# Nanobody designs against a Nostoc RelE/ParE family toxin

Target, a type II toxin-antitoxin system RelE/ParE family toxin from Nostoc sp.: MRLVFLELAVSDLASIRDYIGNANPSAAREVATRLQQIIKKLLVMPNIGKPGRVFGTRELVTPPIGKTVYVVVYGVQDTHLEILRILPGMRDIDRILDEADIDQE

Starting nanobody, numbered sequentially along the chain: QVQLQESGGGLVQAGGSLRLSCAASGSIYSPVEMGWYRQAPGKEREFVAGITLRGKTKYADSVKGRFTISRDNDTVYLQMNSLKPEDTAVYYCAAKQLVNLRKRSEFAYWGQGTQVTVSS

All structures and outcomes were computed rather than measured, with each edit judged from its predicted interface.

## Trial 1: F107R

F107, in the binder's CDR3, packed against target I102. With F107R, predicted binding deteriorated sharply versus the starting design, which remained the working design. The variant had no reliable pose. A charged guanidinium group was probably a poor substitute for an aromatic ring beside isoleucine.

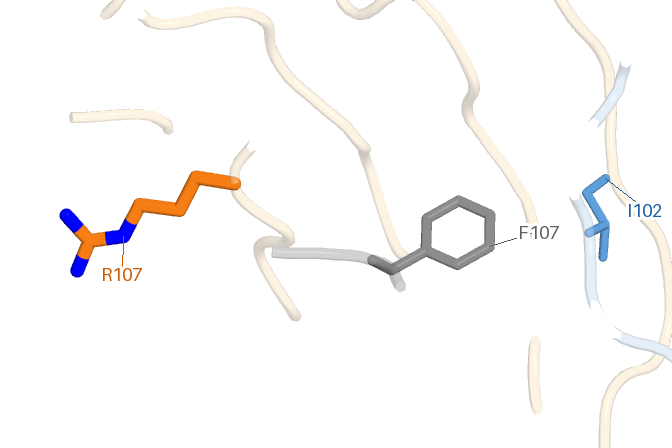
F107R beside target I102, laid onto the earlier pose, with the old side chain gray, the new one orange and the target blue. Here and below, any dashes link polar atoms that lie close in one sampled model; a bond that most other predictions lack is treated as absent in the text.

## Trial 2: Y29S

Binder Y29, in CDR1, lay against target G56, T57, G75 and L84 and hydrogen-bonded to E82. The modelled interface after Y29S was far less stable, and the edit was dropped. No dependable pose emerged. Serine was presumably too short to cover the glycine-lined surface or reach E82.

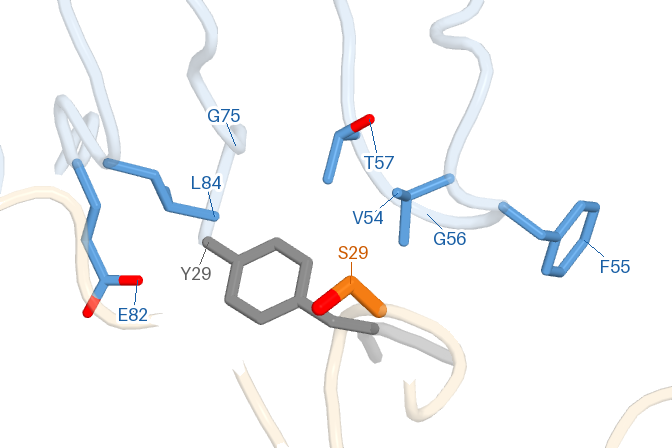
Y29S laid onto the earlier pose, with target G56, T57, G75, E82 and L84.

## Trial 3: R102Y

Binder R102, in CDR3, only grazed target E7. With R102Y, the predicted hold on the target was essentially unchanged, so the working design stayed. The tyrosine packed on target L8, and binder K58 gained contact with target D103, but these contacts brought no clear benefit.

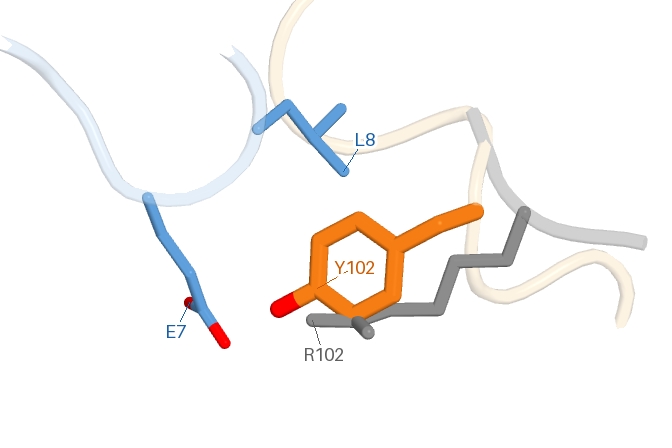
R102Y with target E7 and L8.

## Trial 4: L53M, V99S, L101I

Binder L53, in CDR2, touched target V54. In CDR3, V99 rested on target L6 and L84, and L101 on target I96. Predicted binding improved with these edits, and the variant became the working design.

M53 and I101 kept the same partners, while S99 retained only L84. Binder S30 gained packing on target F55, and binder L98 on target V54. The loops may have settled more closely around that part of the target, though no single edit could be credited.

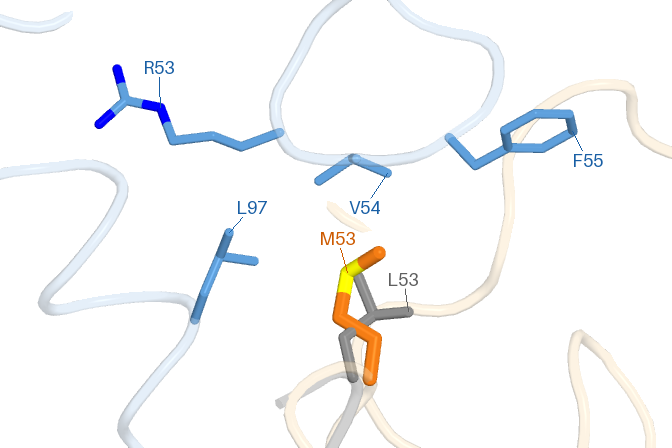
L53M with target R53, V54, F55 and L97.

## Trial 5: Q97G

Binder Q97, in CDR3, had no persistent target contact. After Q97G, the modelled interface was about as stable as before, and the edit was not kept. Glycine made no steady contact either, although binder I101 now met target E7. The glutamine side chain seemed dispensable.

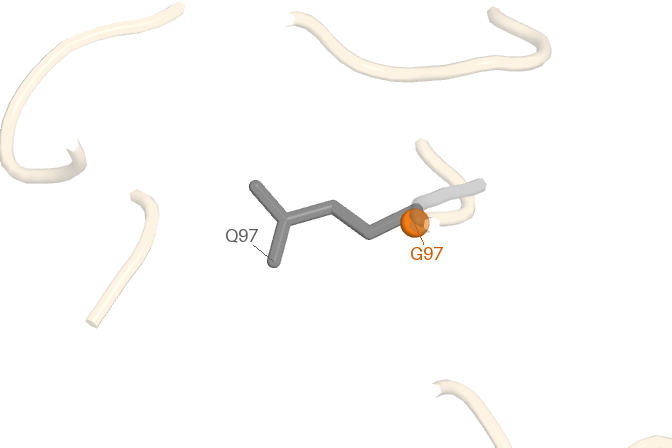
Q97G, with no target residue near enough to draw.

## Trial 6: I28S

Binder I28, in CDR1, leaned on target Q77. I28S left the predicted hold much as it was and was not carried forward. Serine hydrogen-bonded to Q77, plausibly making up for the lost packing, since glutamine can offer either kind of contact.

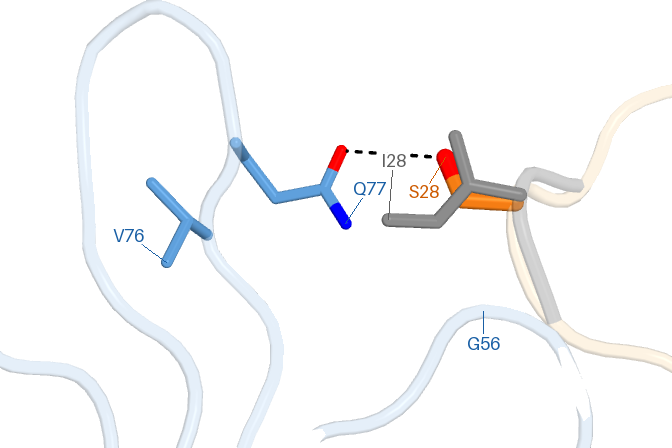
I28S with target G56, V76 and Q77.

## Trial 7: R104N

Binder R104, in CDR3, brushed target D103. Predicted binding held steady with R104N, and arginine stayed in the working design. Asparagine made only glancing contact with target Q104, suggesting that neither side chain contributed much in this design.

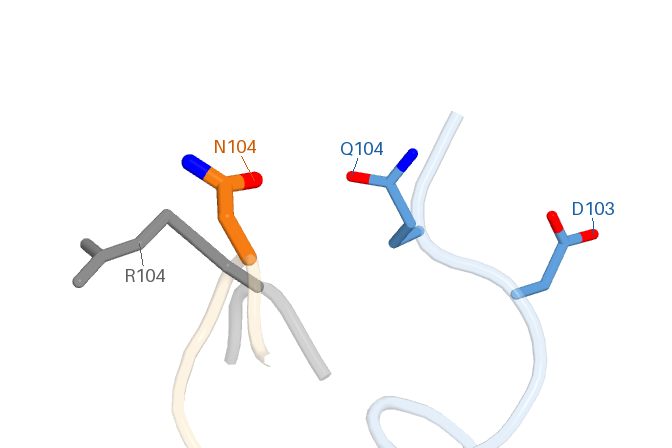
R104N with target D103 and Q104.

## Trial 8: K58Q

Binder K58, in CDR2, made marginal contact with target A100. The interface after K58Q was predicted to be similarly stable, and the edit was set aside. Glutamine packed on A100. The positive charge appeared unnecessary at this stage, despite the acidic target residues nearby.

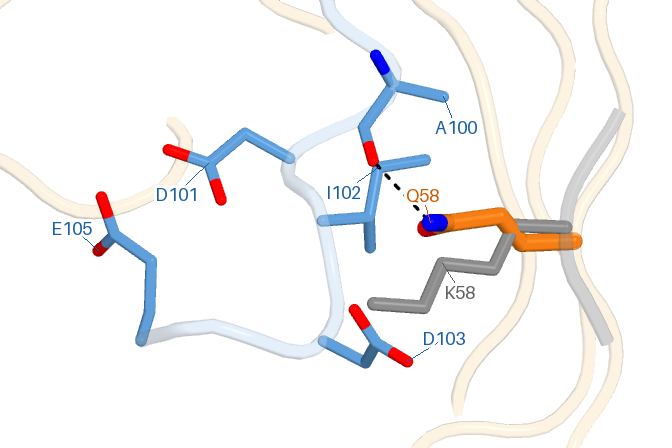
K58Q with target A100, D101, I102, D103 and E105.

## Trial 9: M53L, S99M, K103H

Binder M53 packed on target V54 and binder S99 on target L84, while K103, in CDR3, had no regular partner. With these edits, the computed hold barely changed, and none was retained.

L53 still met V54, M99 reached both L6 and L84, and H103 found no steady contact. Binder T52 and K58 gained packing on target I102, while binder I28, S30 and L98 lost theirs on target Q77, F55 and V54, respectively. Gains and losses may have cancelled.

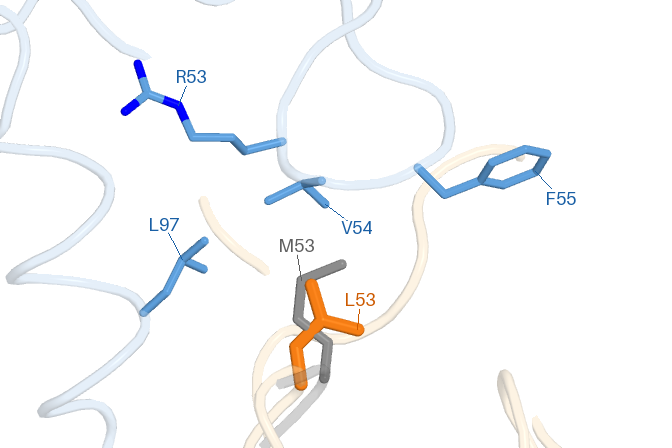
M53L with target R53, V54, F55 and L97.

## Trial 10: E33L, T57I

Binder E33, in CDR1, lay against target A100 and I102, while T57, in CDR2, had no lasting contact. Predicted binding improved, and both edits entered the working design.

L33 packed on I102, I57 just reached it, and binder T52 lost contact with A100. Leucine probably suited I102 better than a carboxylate did, and it removed a negative charge near the target's acidic tail. The pairing left each edit's share unresolved.

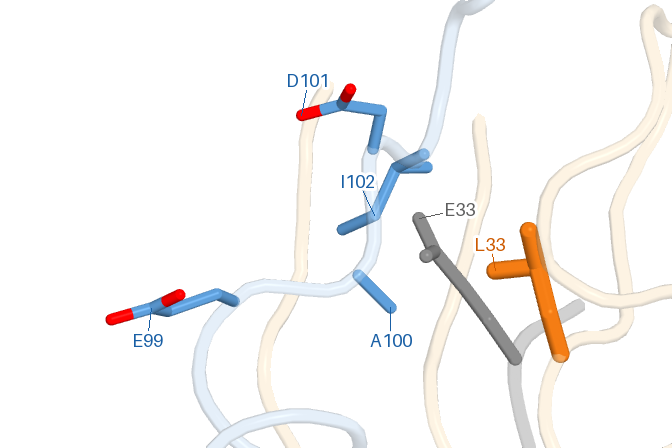
E33L with target E99, A100, D101 and I102.

## Trial 11: T52N

Binder T52, in CDR2, packed on target I102. After T52N, the modelled interface was more stable, and the edit was carried forward.

Asparagine hydrogen-bonded to the backbone of target L97, D98 and A100 and packed on A100. Binder L33 gained contact with target D101, while binder R54 lost packing on target D94. The amide likely capped the end of the target helix, where backbone groups lack their usual helical partners.

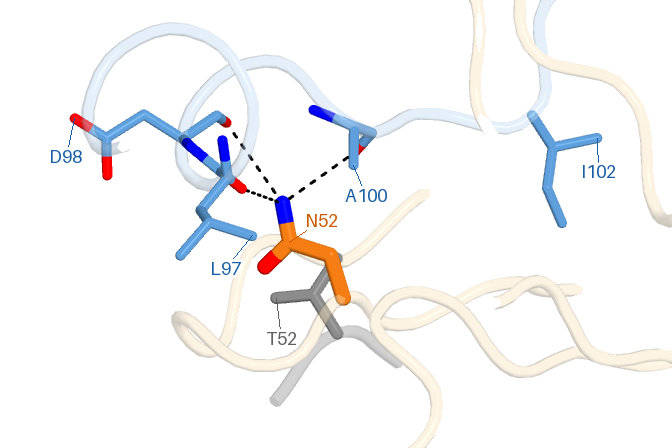
T52N with target L97, D98, A100 and I102.

## Trial 12: R102Y

Binder R102 now lightly touched target L8. With R102Y, the predicted hold tightened, and the variant became the working design.

Tyrosine packed on L8. Binder K96 gained packing and a backbone hydrogen bond with target I102, and binder L98 shifted from target V73 to L84. The same edit had reached L8 without benefit in trial 3, so its value apparently depended on the edits adopted since.

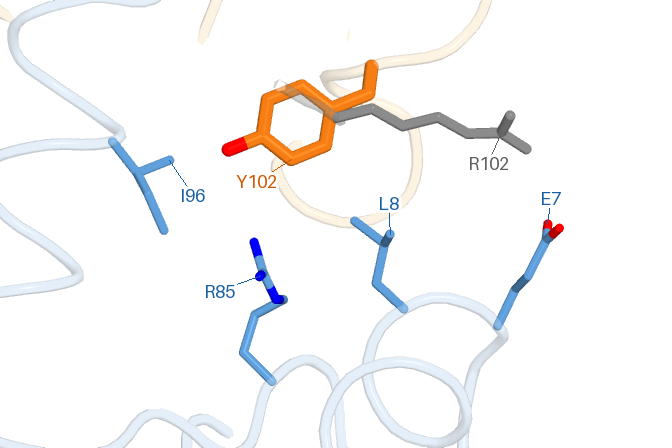
R102Y with target E7, L8, R85 and I96.

## Trial 13: N52T

Binder N52 was hydrogen-bonded to the backbone of target L97, D98 and A100. Predicted binding deteriorated greatly with N52T, so asparagine stayed.

Threonine packed on target I102, as did binder K56 and K58, but those backbone bonds were gone. Binder L33 also lost target A100 and D101, and K56 lost its bond to the backbone of target E99. Together with trial 11, this suggested that N52 positioned the target's tail for neighbouring binder residues.

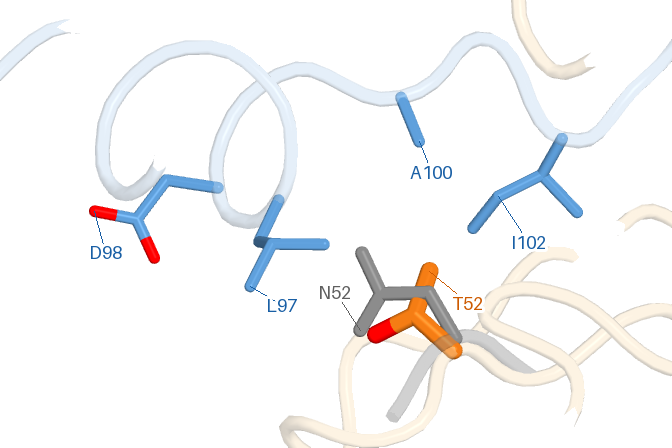
N52T with target L97, D98, A100 and I102.

## Trial 14: M53L, I101L, Y102R

Binder M53 contacted target V54 and L97, binder I101 met target A100, and binder Y102 rested on target L8. The modelled interface after these reversions was less stable, and the working design stood.

L53 kept only V54, L101 still met A100, and R102 formed a salt bridge with target E7. Binder S30, K56 and K58 lost contacts with target F55, E99 and D103, respectively. Giving up tyrosine probably contributed, in line with trial 12, but the other edits could not be excluded.

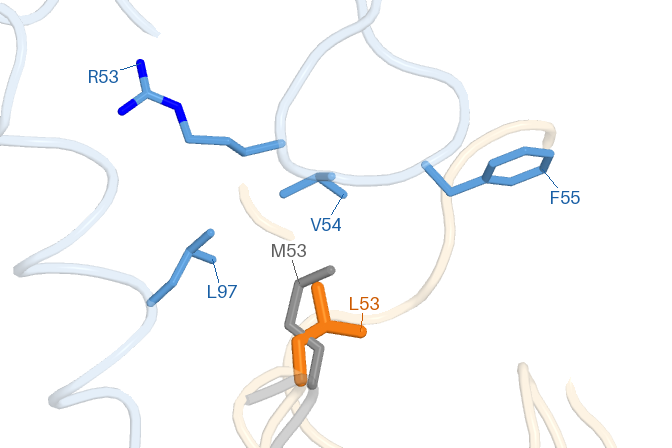
M53L with target R53, V54, F55 and L97.

## Trial 15: L33Q

Binder L33 packed against target A100, D101 and I102. With L33Q, the predicted hold loosened considerably, and leucine was retained.

Glutamine still touched I102 and hydrogen-bonded to the D101 backbone, while binder K58 gained a salt bridge to D101. However, binder F47 lost I102, and binder N52 and K56 lost their bonds to the backbone of target A100 and E99, respectively. Like the earlier glutamate, a polar side chain seemed to seat the tail less well than leucine.

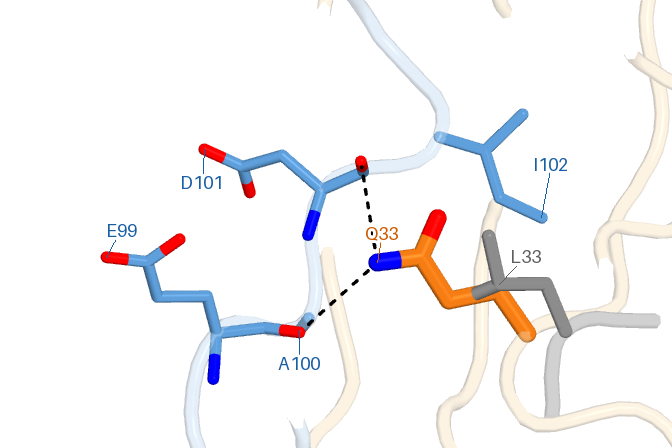
L33Q with target E99, A100, D101 and I102.

## Trial 16: S99A

Binder S99 skimmed target L6 and L8. Predicted binding held steady with S99A, and the working design kept serine. Alanine made the same faint contacts, so the hydroxyl apparently added little.

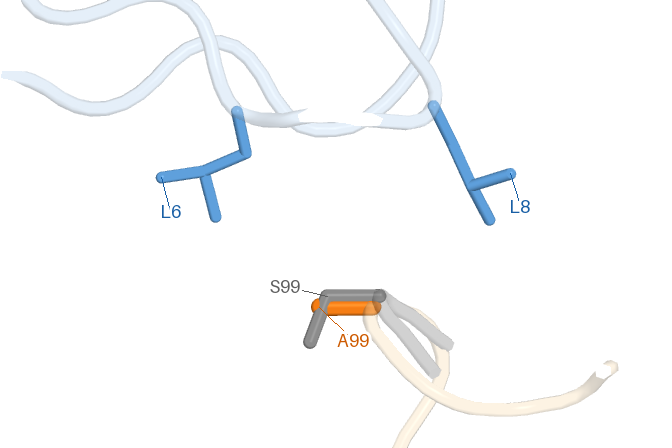
S99A with target L6 and L8.

## Trial 17: Y29F, S30E, K58D

Binder Y29 packed on target G56, T57, G75 and L84 and hydrogen-bonded to E82. Binder S30 packed on target F55 and shared a backbone hydrogen bond with it, and binder K58 formed a salt bridge with target D103. The interface after these edits was predicted to be far less stable, and all were discarded.

No trustworthy pose was obtained. Phenylalanine lacked the hydroxyl for E82, glutamate might have crowded F55, and aspartate might have repelled D103. Any of these could have contributed.

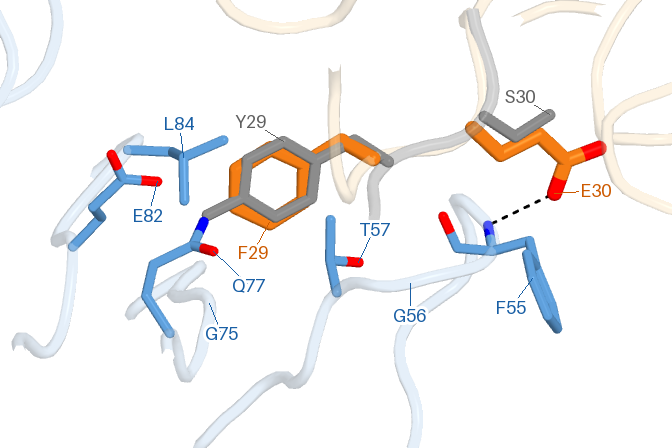
Y29F and S30E with target F55, G56, T57, G75, Q77, E82 and L84.

## Final design

The best design came from trial 12 and carried E33L, T52N, L53M, T57I, V99S, L101I and R102Y. It was predicted to bind far better than the start, with a confidently modelled interface.

Final sequence: QVQLQESGGGLVQAGGSLRLSCAASGSIYSPVLMGWYRQAPGKEREFVAGINMRGKIKYADSVKGRFTISRDNDTVYLQMNSLKPEDTAVYYCAAKQLSNIYKRSEFAYWGQGTQVTVSS

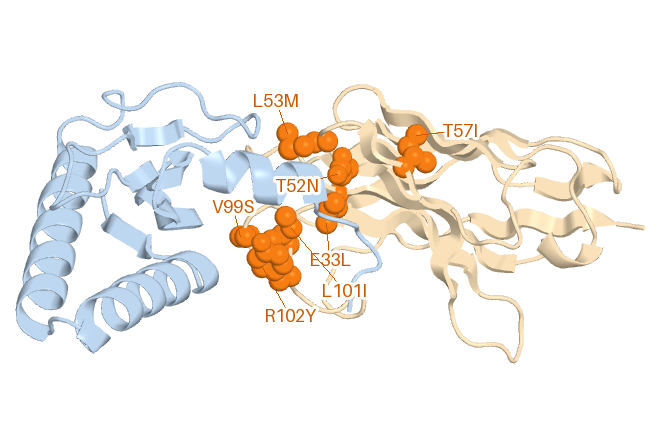
The final complex, with the target pale blue, the binder pale orange and the changed side chains as orange spheres.

## What this target wants from a binder

The predictions favored a binder that gripped both the target surface around F55, G56 and L84 and the tail from L97 onward. On the first surface, binder Y29 supplied a ring and a bond to target E82, beside the backbone pairing of binder S30 with target F55. Along the tail, the preferred residues were asparagine at binder 52 for the exposed backbone and leucine at 33 against target I102. Tyrosine at binder 102, against target L8, helped only in the later design.

Hydrophobic binder V32, M53 and L98 added packing, and binder R54, K56, K58 and K103 paired with acidic target residues, though their individual value was not established. Binder positions 28, 58, 97, 99 and 104 tolerated the single edits tried.

The predictions argued against serine at binder 29, arginine at 107, glutamine at 33, threonine at 52 and the combination of Y29F, S30E and K58D. They did not reliably favor a new hydrogen bond or salt bridge when it came at the expense of existing contacts.